Scientist: A loop phenylalanine stands out at this site, surrounded by both chains of an antibody Fv. The target is an SH3 domain-containing protein from Schistocephalus solidus.

Target: MYNRLQSEKNEGVVPFCSRVFPVPVNAIAVKSRTPSLFATDQLKVEEGVEVVVQKILRNGFCEAIRKDTKALGFLPINYLKFAL

Starting design: VH: EVQLQQPGPVLVKPGASVRMSCKASGYTFTNDVMNWVKQSHGKSLEWIGIIDFDNGETKYNQKFKGKATLTVDTSSSTAYMELNSLTSEDSAVYYCTRKLVTSLSDLGKLYWGQGTSVTVSS VL: DVVLTQTPLSLPVNIGDQASISCKSTKSALLDDISPYPDWYLQKPGQSPQLLIYLASDRFSGVPDRFSGSGSGTDFTLKISRVEAEDLGVYYCFQALDGLTFGSGTKLEIK

Modelled complex:
């Protein structure tokens, strides 16, 4: 399901941020991210972590909340596979 | 409402130590940390260090190792900074500050205490 | 240690002018091909710094669209398209990748 959505979005040469997603939307981390301990507003994720994306920003980031811990923060969109 | 309460101005003698507080109120936050920042009169902001409220672990700017000691009292939600061996170069405003991560509308924002002015005078 | 060097240190302007402030980092702000910094702050006399721009280019809520941030790697710029009197003060770039680092500061002031 997640792969189908991303496959359909990769048709053509449109940049990854050109589409408007209806938020809030579920997603799954496809790679791990460990931000600097000083950047406490950056979201740490492990591959497979489920999040709810609350807002998509124009600079390649989103605002997301982990489903398991309820931790919130900024996360690069290319770390996610979306479920619509 | 989240607040960082710091004491008012202090006057201290050279060679002495001073300990100042930063009391956090409002919510208890996961991954709660506190940063300390020095600002000399009308000048740049210098990061001193960070302390983890939950376990007391610290990291310091190398410039302030040996000068500053950060501690926490988790039962009172209070962070402390002690400055030792004071000289006139330590005269400054000292802020506690943290990023607020309790709501999406506050992401990216540093929340600041009002600052403690330290004057080292002979 | 990361050092953020701003130029110019003083920027005299007339109201209505464009203003451009540079921030250079000694270390790349990139993390996994996307830069989460710098942020840009304005500090007015007697006040704590207030957030203008985060994630290099996004305006914080309530910040006028005359403010814009750009750049990548180690070179970043804050632009003000039309300076107003309320914009005067000291501007700082900021990063929290390796400790918290504020730039050297740029004082925006009337000619």
């Amino acid at each position: 399901m997640y792969n189908r959505l991303q496959s359909e979005k990769n048709e053509g040469v449109v940049p990854f941020c050109s589409r408007v997603f209806p938020v809030p939307v579920n997603a799954i981390a496809v790679k791990s991210r460990t931000p600097s301990l000083f950047a406490t507003d950056q979201l740490k994720v492990e591959e497979g972590v489920e999040v709810v994306v609350q807002k998509i920003l124009r600079n390649g980031f989103c605002e997301a909340i982990r489903k398991d811990t309820k931790a919130l923060g900024f996360l690069p969109i290319n770390y996610l596979k979306f479920a619509l | 409402e989240v607040q960082l309460q710091q004491p008012g101005p202090v006057l201290v003698k050279p060679g002495a130590s001073v300990r100042m507080s930063c009391k956090a109120s409002g919510y208890t936050f996961t991954n709660d940390v506190m940063n300390w920042v020095k600002q000399s009169h009308g000048k740049s902001l210098e990061w001193i260090g960070i302390i983890d409220f939950d376990n007391g672990e610290t990291k310091y700017n190398q410039k302030f190792k040996g000068k500053a000691t950060l501690t926490v009292d988790t039962s009172s939600s209070t962070a402390y900074m002690e400055l030792n061996s004071l000289t006139s170069e330590d005269s400054a405003v000292y802020y506690c500050t943290r990023k607020l991560v309790t709501s999406l509308s506050d992401l990216g924002k540093l929340y600041w205490g009002q600052g403690t002015s330290v004057t080292v005078s002979s | 240690d990361v050092v953020l060097t701003q130029t110019p240190l003083s920027l005299p302007v007339n109201i209505g002018d464009q203003a451009s402030i540079s921030c250079k980092s000694t270390k790349s702000a990139l993390l996994d091909d996307i830069s989460p910094y710098p942020d840009w702050y304005l500090q007015k006399p007697g006040q704590s710094p207030q957030l203008l721009i985060y994630l290099a280019s996004d305006r914080f809520s309530g910040v006028p669209d005359r403010f814009s941030g750009s750049g990548s790697g180690t070179d970043f710029t804050l632009k003000i398209s039309r300076v107003e009197a309320e914009d005067l003060g000291v501007y700082y770039c900021f990063q929290a990748l390796d400790g918290l680092t504020f730039g050297s500061g740029t004082k925006l002031e009337i000619k």

Colleague: That is target Phe38. Binder residues carry VH or VL, numbered sequentially along each chain rather than by an antibody scheme. All structures and binding outcomes here are predicted, not measured.

Scientist: Good or bad for binding: VH threonine 102 to isoleucine, in CDR-H3?

Colleague: Neither, by prediction. Both side chains only graze target Leu72, so the added hydrophobic surface probably finds little to cover. The starting design remains the parent, our best so far.

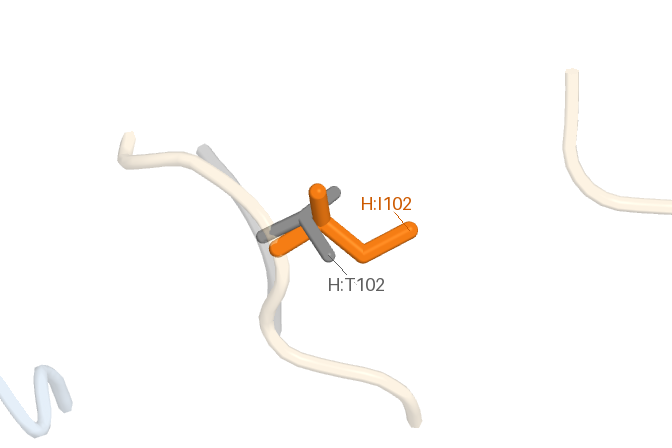
VH threonine 102 to isoleucine, old side chain gray and new orange, with no target residue (otherwise blue) close enough to draw. In every panel, a dashed line is a polar contact in that particular model; the text goes by what most predictions agree on, which may be fewer bonds.

Scientist: Could VL leucine 31 to isoleucine, in CDR-L1, boost binding?

Colleague: No, predicted binding stays level, so we keep leucine. Either isomer just brushes target Arg33. Elsewhere, VL Arg59 comes near the similarly charged target Arg58, without evident cost.

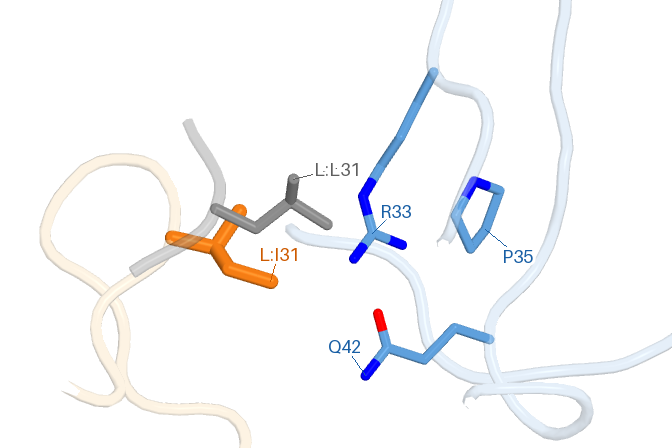
VL leucine 31 to isoleucine, with target Arg33, Pro35 and Gln42.

Scientist: Do VL isoleucine 34 to proline and VL alanine 56 to valine together give better affinity than the parent's?

Colleague: Yes, better predicted affinity, and this mutant becomes the parent. In CDR-L1, Ile34 rests on target Phe61 alone, whereas Pro34 also meets Asn59, Gly60 and Pro76. In CDR-L2, Val56 skims target Asn59, where alanine has no lasting contact. Proline's rigid ring may fit the loop to this surface, but neither substitution is tested alone.

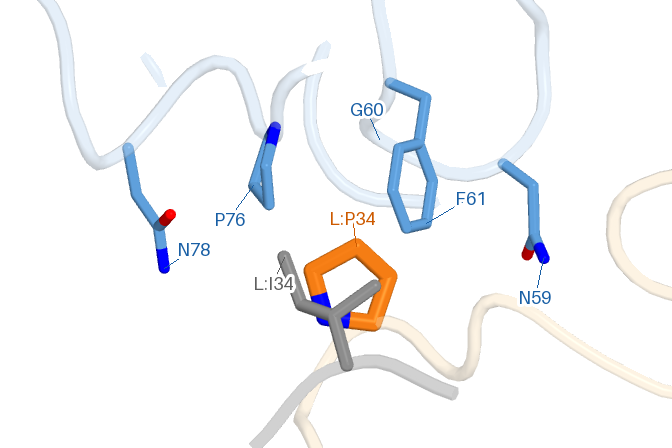
VL isoleucine 34 to proline, with target Asn59, Gly60, Phe61 and Pro76.

Scientist: After VH lysine 99 to asparagine and VL glycine 99 to tyrosine, one in each CDR3, how well does it bind?

Colleague: Far less well, the prediction says, so both are dropped. In the parent, VH Lys99 forms a salt bridge with target Asp41, and VL Gly99 lightly touches target Phe38. Losing the charge or crowding the ring could hurt, but this mutant cannot be placed reliably, so the cause is uncertain.

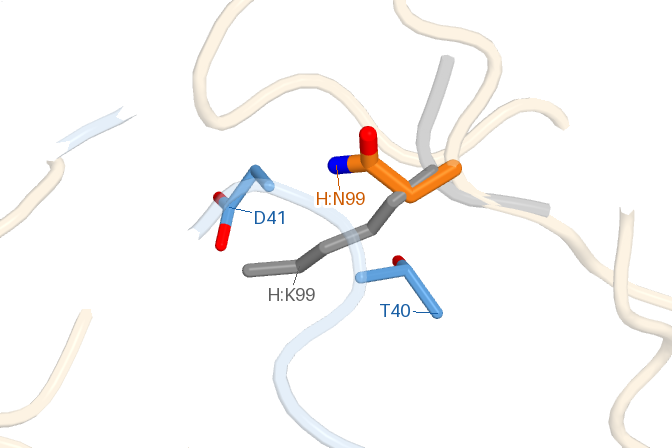
VH lysine 99 to asparagine, with target Thr40 and Asp41.

Scientist: Which direction does binding move with VH threonine 30 to valine, in CDR-H1?

Colleague: Nowhere; modelled binding stays flat. Neither residue keeps hold of the target, and the parent stands.

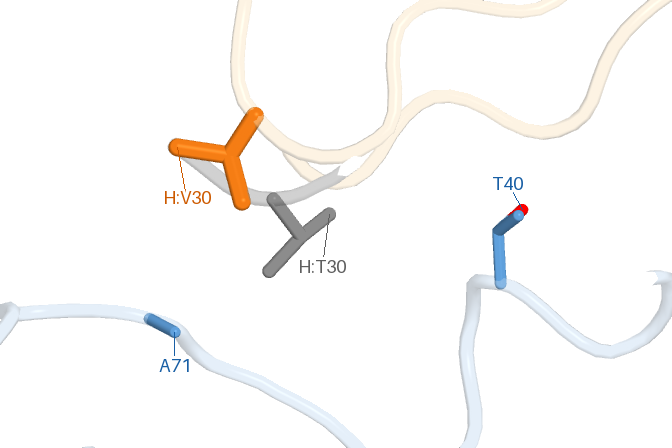
VH threonine 30 to valine, with target Thr40 and Ala71.

Scientist: Is VL serine 57 to tryptophan, in CDR-L2, good or bad for binding?

Colleague: Bad, as predicted, so serine stays. Serine merely brushes target Asn59, while tryptophan lies against Glu11, Arg58 and Asn59. Some contacts form elsewhere, but VL Ala96 loses its backbone hydrogen bonds to target Ser36 and Ala39. Accommodating the bulky ring may shift the whole fit.

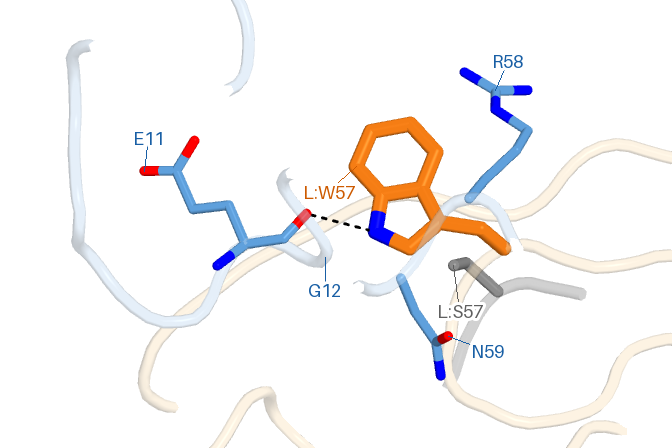
VL serine 57 to tryptophan, with target Glu11, Arg58 and Asn59.

Scientist: Could VL tyrosine 37 to arginine, in CDR-L1, strengthen binding?

Colleague: No, it is expected to reduce binding, and we keep tyrosine. Its ring sits against target Ala39, whereas arginine finds no stable partner. VH Gly108 also loses its backbone hydrogen bond to target Asp41, and VL Pro34 leaves target Gly60 and Phe61. The ring probably supports its surroundings in a way a flexible, charged chain cannot.

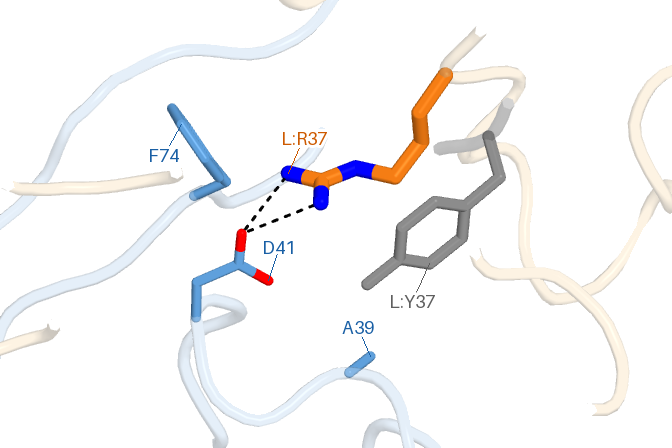
VL tyrosine 37 to arginine, with target Ala39, Asp41 and Phe74.

Scientist: Does VL serine 35 to threonine, in the same loop, improve on the parent's affinity?

Colleague: No, computed affinity is poorer, and the parent stays. Serine's backbone hydrogen bond to target Asn59 disappears, and threonine makes no steady contact. VL Pro34 and Pro36 both leave target Phe61, although VL Tyr37 moves onto it. Branching next to the backbone may reshape the loop.

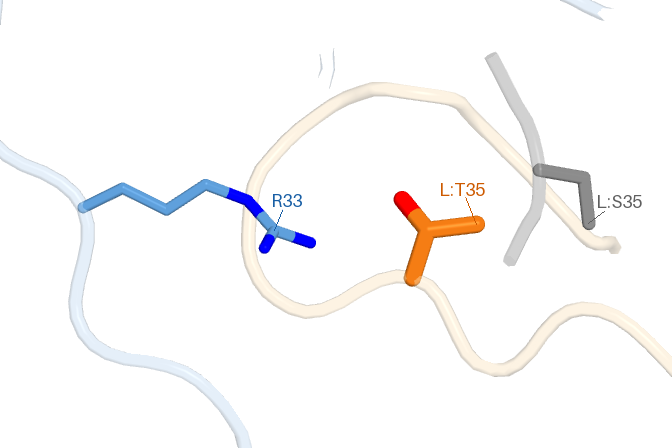
VL serine 35 to threonine, with target Arg33 and the old binder overlaid on the new pose.

Scientist: How well does it bind after VH phenylalanine 29 to tyrosine, in CDR-H1?

Colleague: About as well as before, by prediction, so the parent is unchanged. Neither ring engages the target. VL Ala96 again loses its hydrogen bonds to target Ser36 and Ala39, suggesting that this loss alone does not explain the tryptophan mutant.

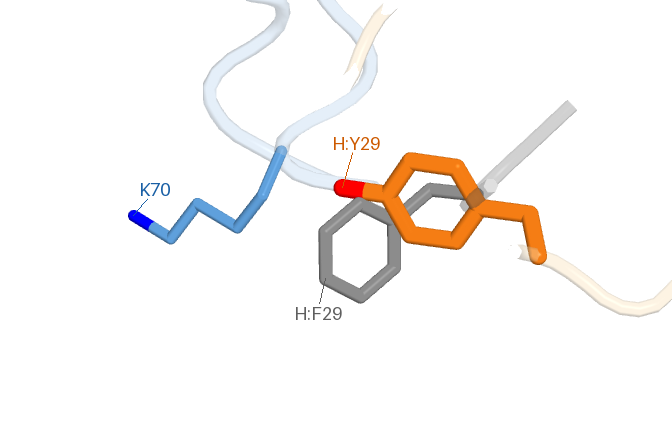
VH phenylalanine 29 to tyrosine, with target Lys70 and the old binder overlaid on the new pose.

Scientist: Which way does binding go with VH serine 103 to arginine, in CDR-H3, plus VL serine 35 to isoleucine?

Colleague: Downward in the prediction; neither is kept. VH residue 103 only skims target Leu72 either way. VL Ile35 gives up the backbone hydrogen bond to target Asn59 and scarcely reaches Phe61. That echoes threonine, which is also branched, though the arginine may contribute.

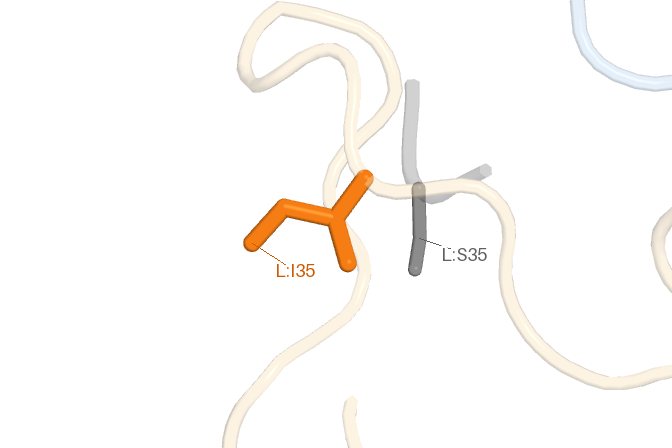
VL serine 35 to isoleucine, with no target residue near enough to show.

Scientist: Good or bad: VH threonine 30 to leucine?

Colleague: Neither, as modelled. Like threonine and valine, leucine makes no sustained target contact from this CDR-H1 position. Threonine stays.

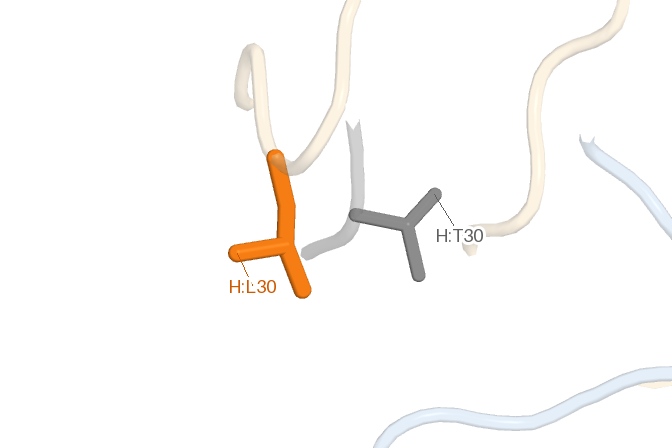
VH threonine 30 to leucine, with the old binder overlaid on the new pose and no target residue in range.

Scientist: Could VH aspartate 52 to isoleucine, in CDR-H2, boost binding?

Colleague: Yes, it is predicted to, and this mutant is the new parent. Aspartate has no steady partner, while isoleucine settles against target Leu37, which VH Ile50 also touches. Replacing a charge with hydrocarbon probably extends the hydrophobic patch around target Leu37 and Phe38.

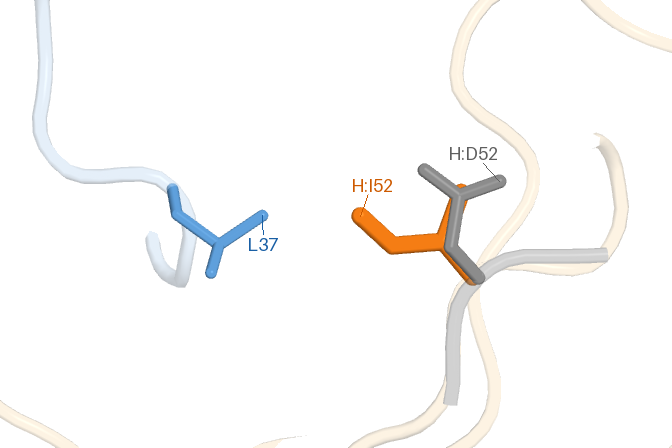
VH aspartate 52 to isoleucine, with target Leu37.

Scientist: Does VL proline 36 to leucine, in CDR-L1, give better affinity than that parent has?

Colleague: Yes, better computed affinity, so we carry it forward. Proline touches target Phe61, yet leucine has no lasting contact. Its neighbours rearrange: VL Asp32 replaces VL Pro34 on target Pro76, while VL Pro34 meets target Gln42 and VL Ser35 hydrogen-bonds to it. Some packing is lost, including VL Ala96 on target Phe38. The benefit seems indirect, perhaps from freeing the backbone.

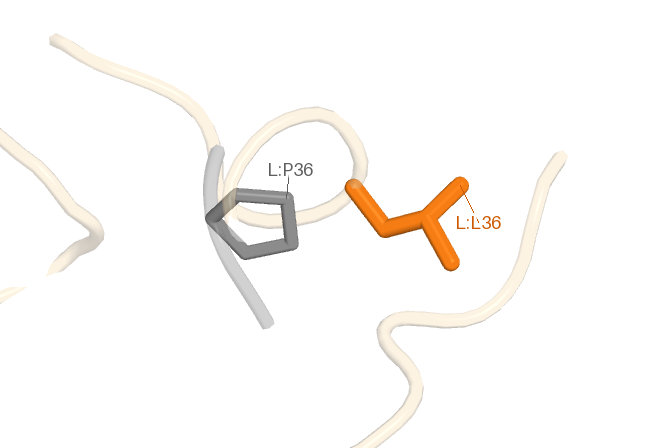
VL proline 36 to leucine, with the old binder overlaid on the new pose and no target residue close enough to draw.

Scientist: After VL glycine 99 to alanine, in CDR-L3, how well does it bind?

Colleague: We expect about the same binding, and keep glycine. Both residues just graze target Phe38, so a methyl group seems tolerated without adding anything.

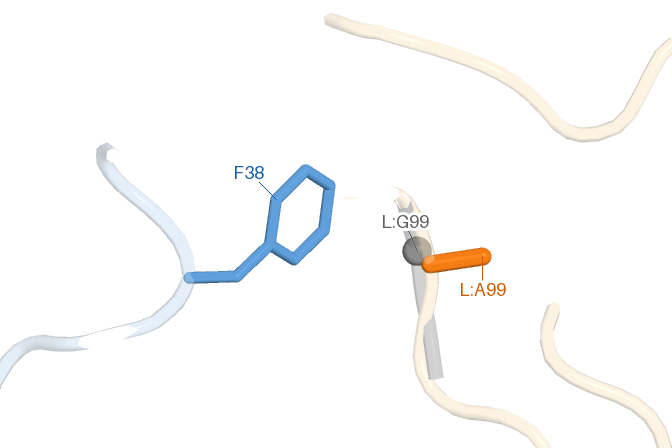
VL glycine 99 to alanine, with target Phe38.

Scientist: Where does binding move with VL leucine 31 to tryptophan?

Colleague: Predicted binding stays flat, and leucine remains. It lightly touches target Asn59, Gly60, Phe61 and Asn78, whereas tryptophan lies against Pro76, Asn78 and Tyr79. VL Asp32 comes off target Pro76, so the ring may simply trade one contact for another.

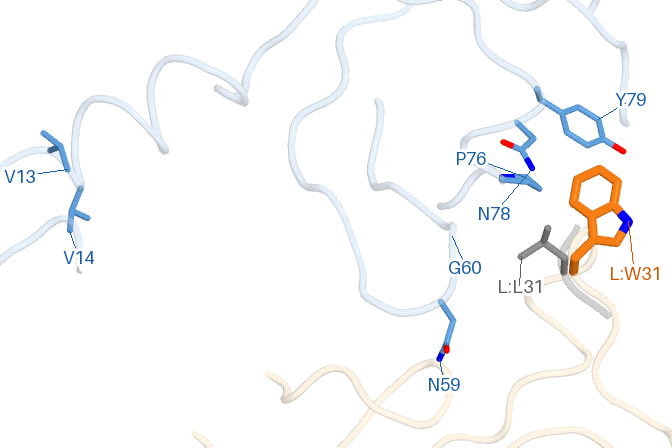
VL leucine 31 to tryptophan, with target residues including Pro76, Asn78 and Tyr79.

Scientist: Good or bad for binding: VL leucine 55 to glutamine, in CDR-L2?

Colleague: Bad, with a large predicted loss, so leucine stays. Glutamine still hydrogen-bonds to target Asn59 but loses leucine's packing against Phe61 and Phe74. VH contacts with target Phe38, Asp41 and Leu72 are lost too. A polar amide probably suits this aromatic patch poorly, unsettling both chains.

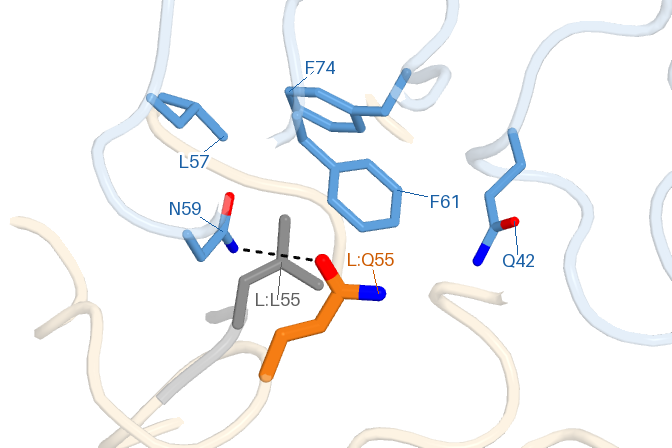
VL leucine 55 to glutamine, with target residues including Asn59, Phe61 and Phe74.

Scientist: Which design is best overall?

Colleague: The one combining VH Ile52 with VL Pro34, Leu36 and Val56. It is predicted to bind far better than the start, with a confidently modelled interface.

Final design: VH: EVQLQQPGPVLVKPGASVRMSCKASGYTFTNDVMNWVKQSHGKSLEWIGIIIFDNGETKYNQKFKGKATLTVDTSSSTAYMELNSLTSEDSAVYYCTRKLVTSLSDLGKLYWGQGTSVTVSS VL: DVVLTQTPLSLPVNIGDQASISCKSTKSALLDDPSLYPDWYLQKPGQSPQLLIYLVSDRFSGVPDRFSGSGSGTDFTLKISRVEAEDLGVYYCFQALDGLTFGSGTKLEIK

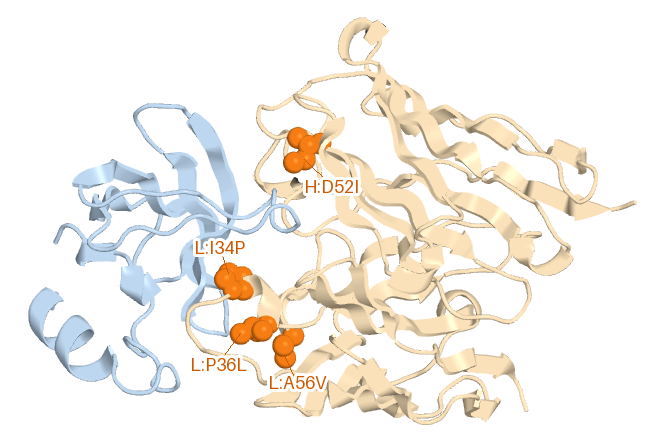
The final complex, target pale blue and binder pale orange, with side chains that differ from the start as orange spheres.

Scientist: What does this target want from a binder?

Colleague: The predictions favor two hydrophobic patches and a charge pair. VH Trp47, Ile50 and Ile52 cover the target's Leu37 and Phe38 patch. VL Leu55 spans target Phe61 and Phe74, flanked by VL Pro34, the aromatic VL Tyr37 and VH Leu107. Target Asp41 takes a positive charge from VH Lys99 and a backbone hydrogen bond from VH Gly108.

They also favor a small serine at VL 35 and leucine over proline at VL 36. They argue against glutamine at VL 55, arginine at VL 37, branching at VL 35, tryptophan at VL 57, and removing the VH 99 charge while adding bulk at VL 99. Extra contact seems to help only when the surrounding fit holds.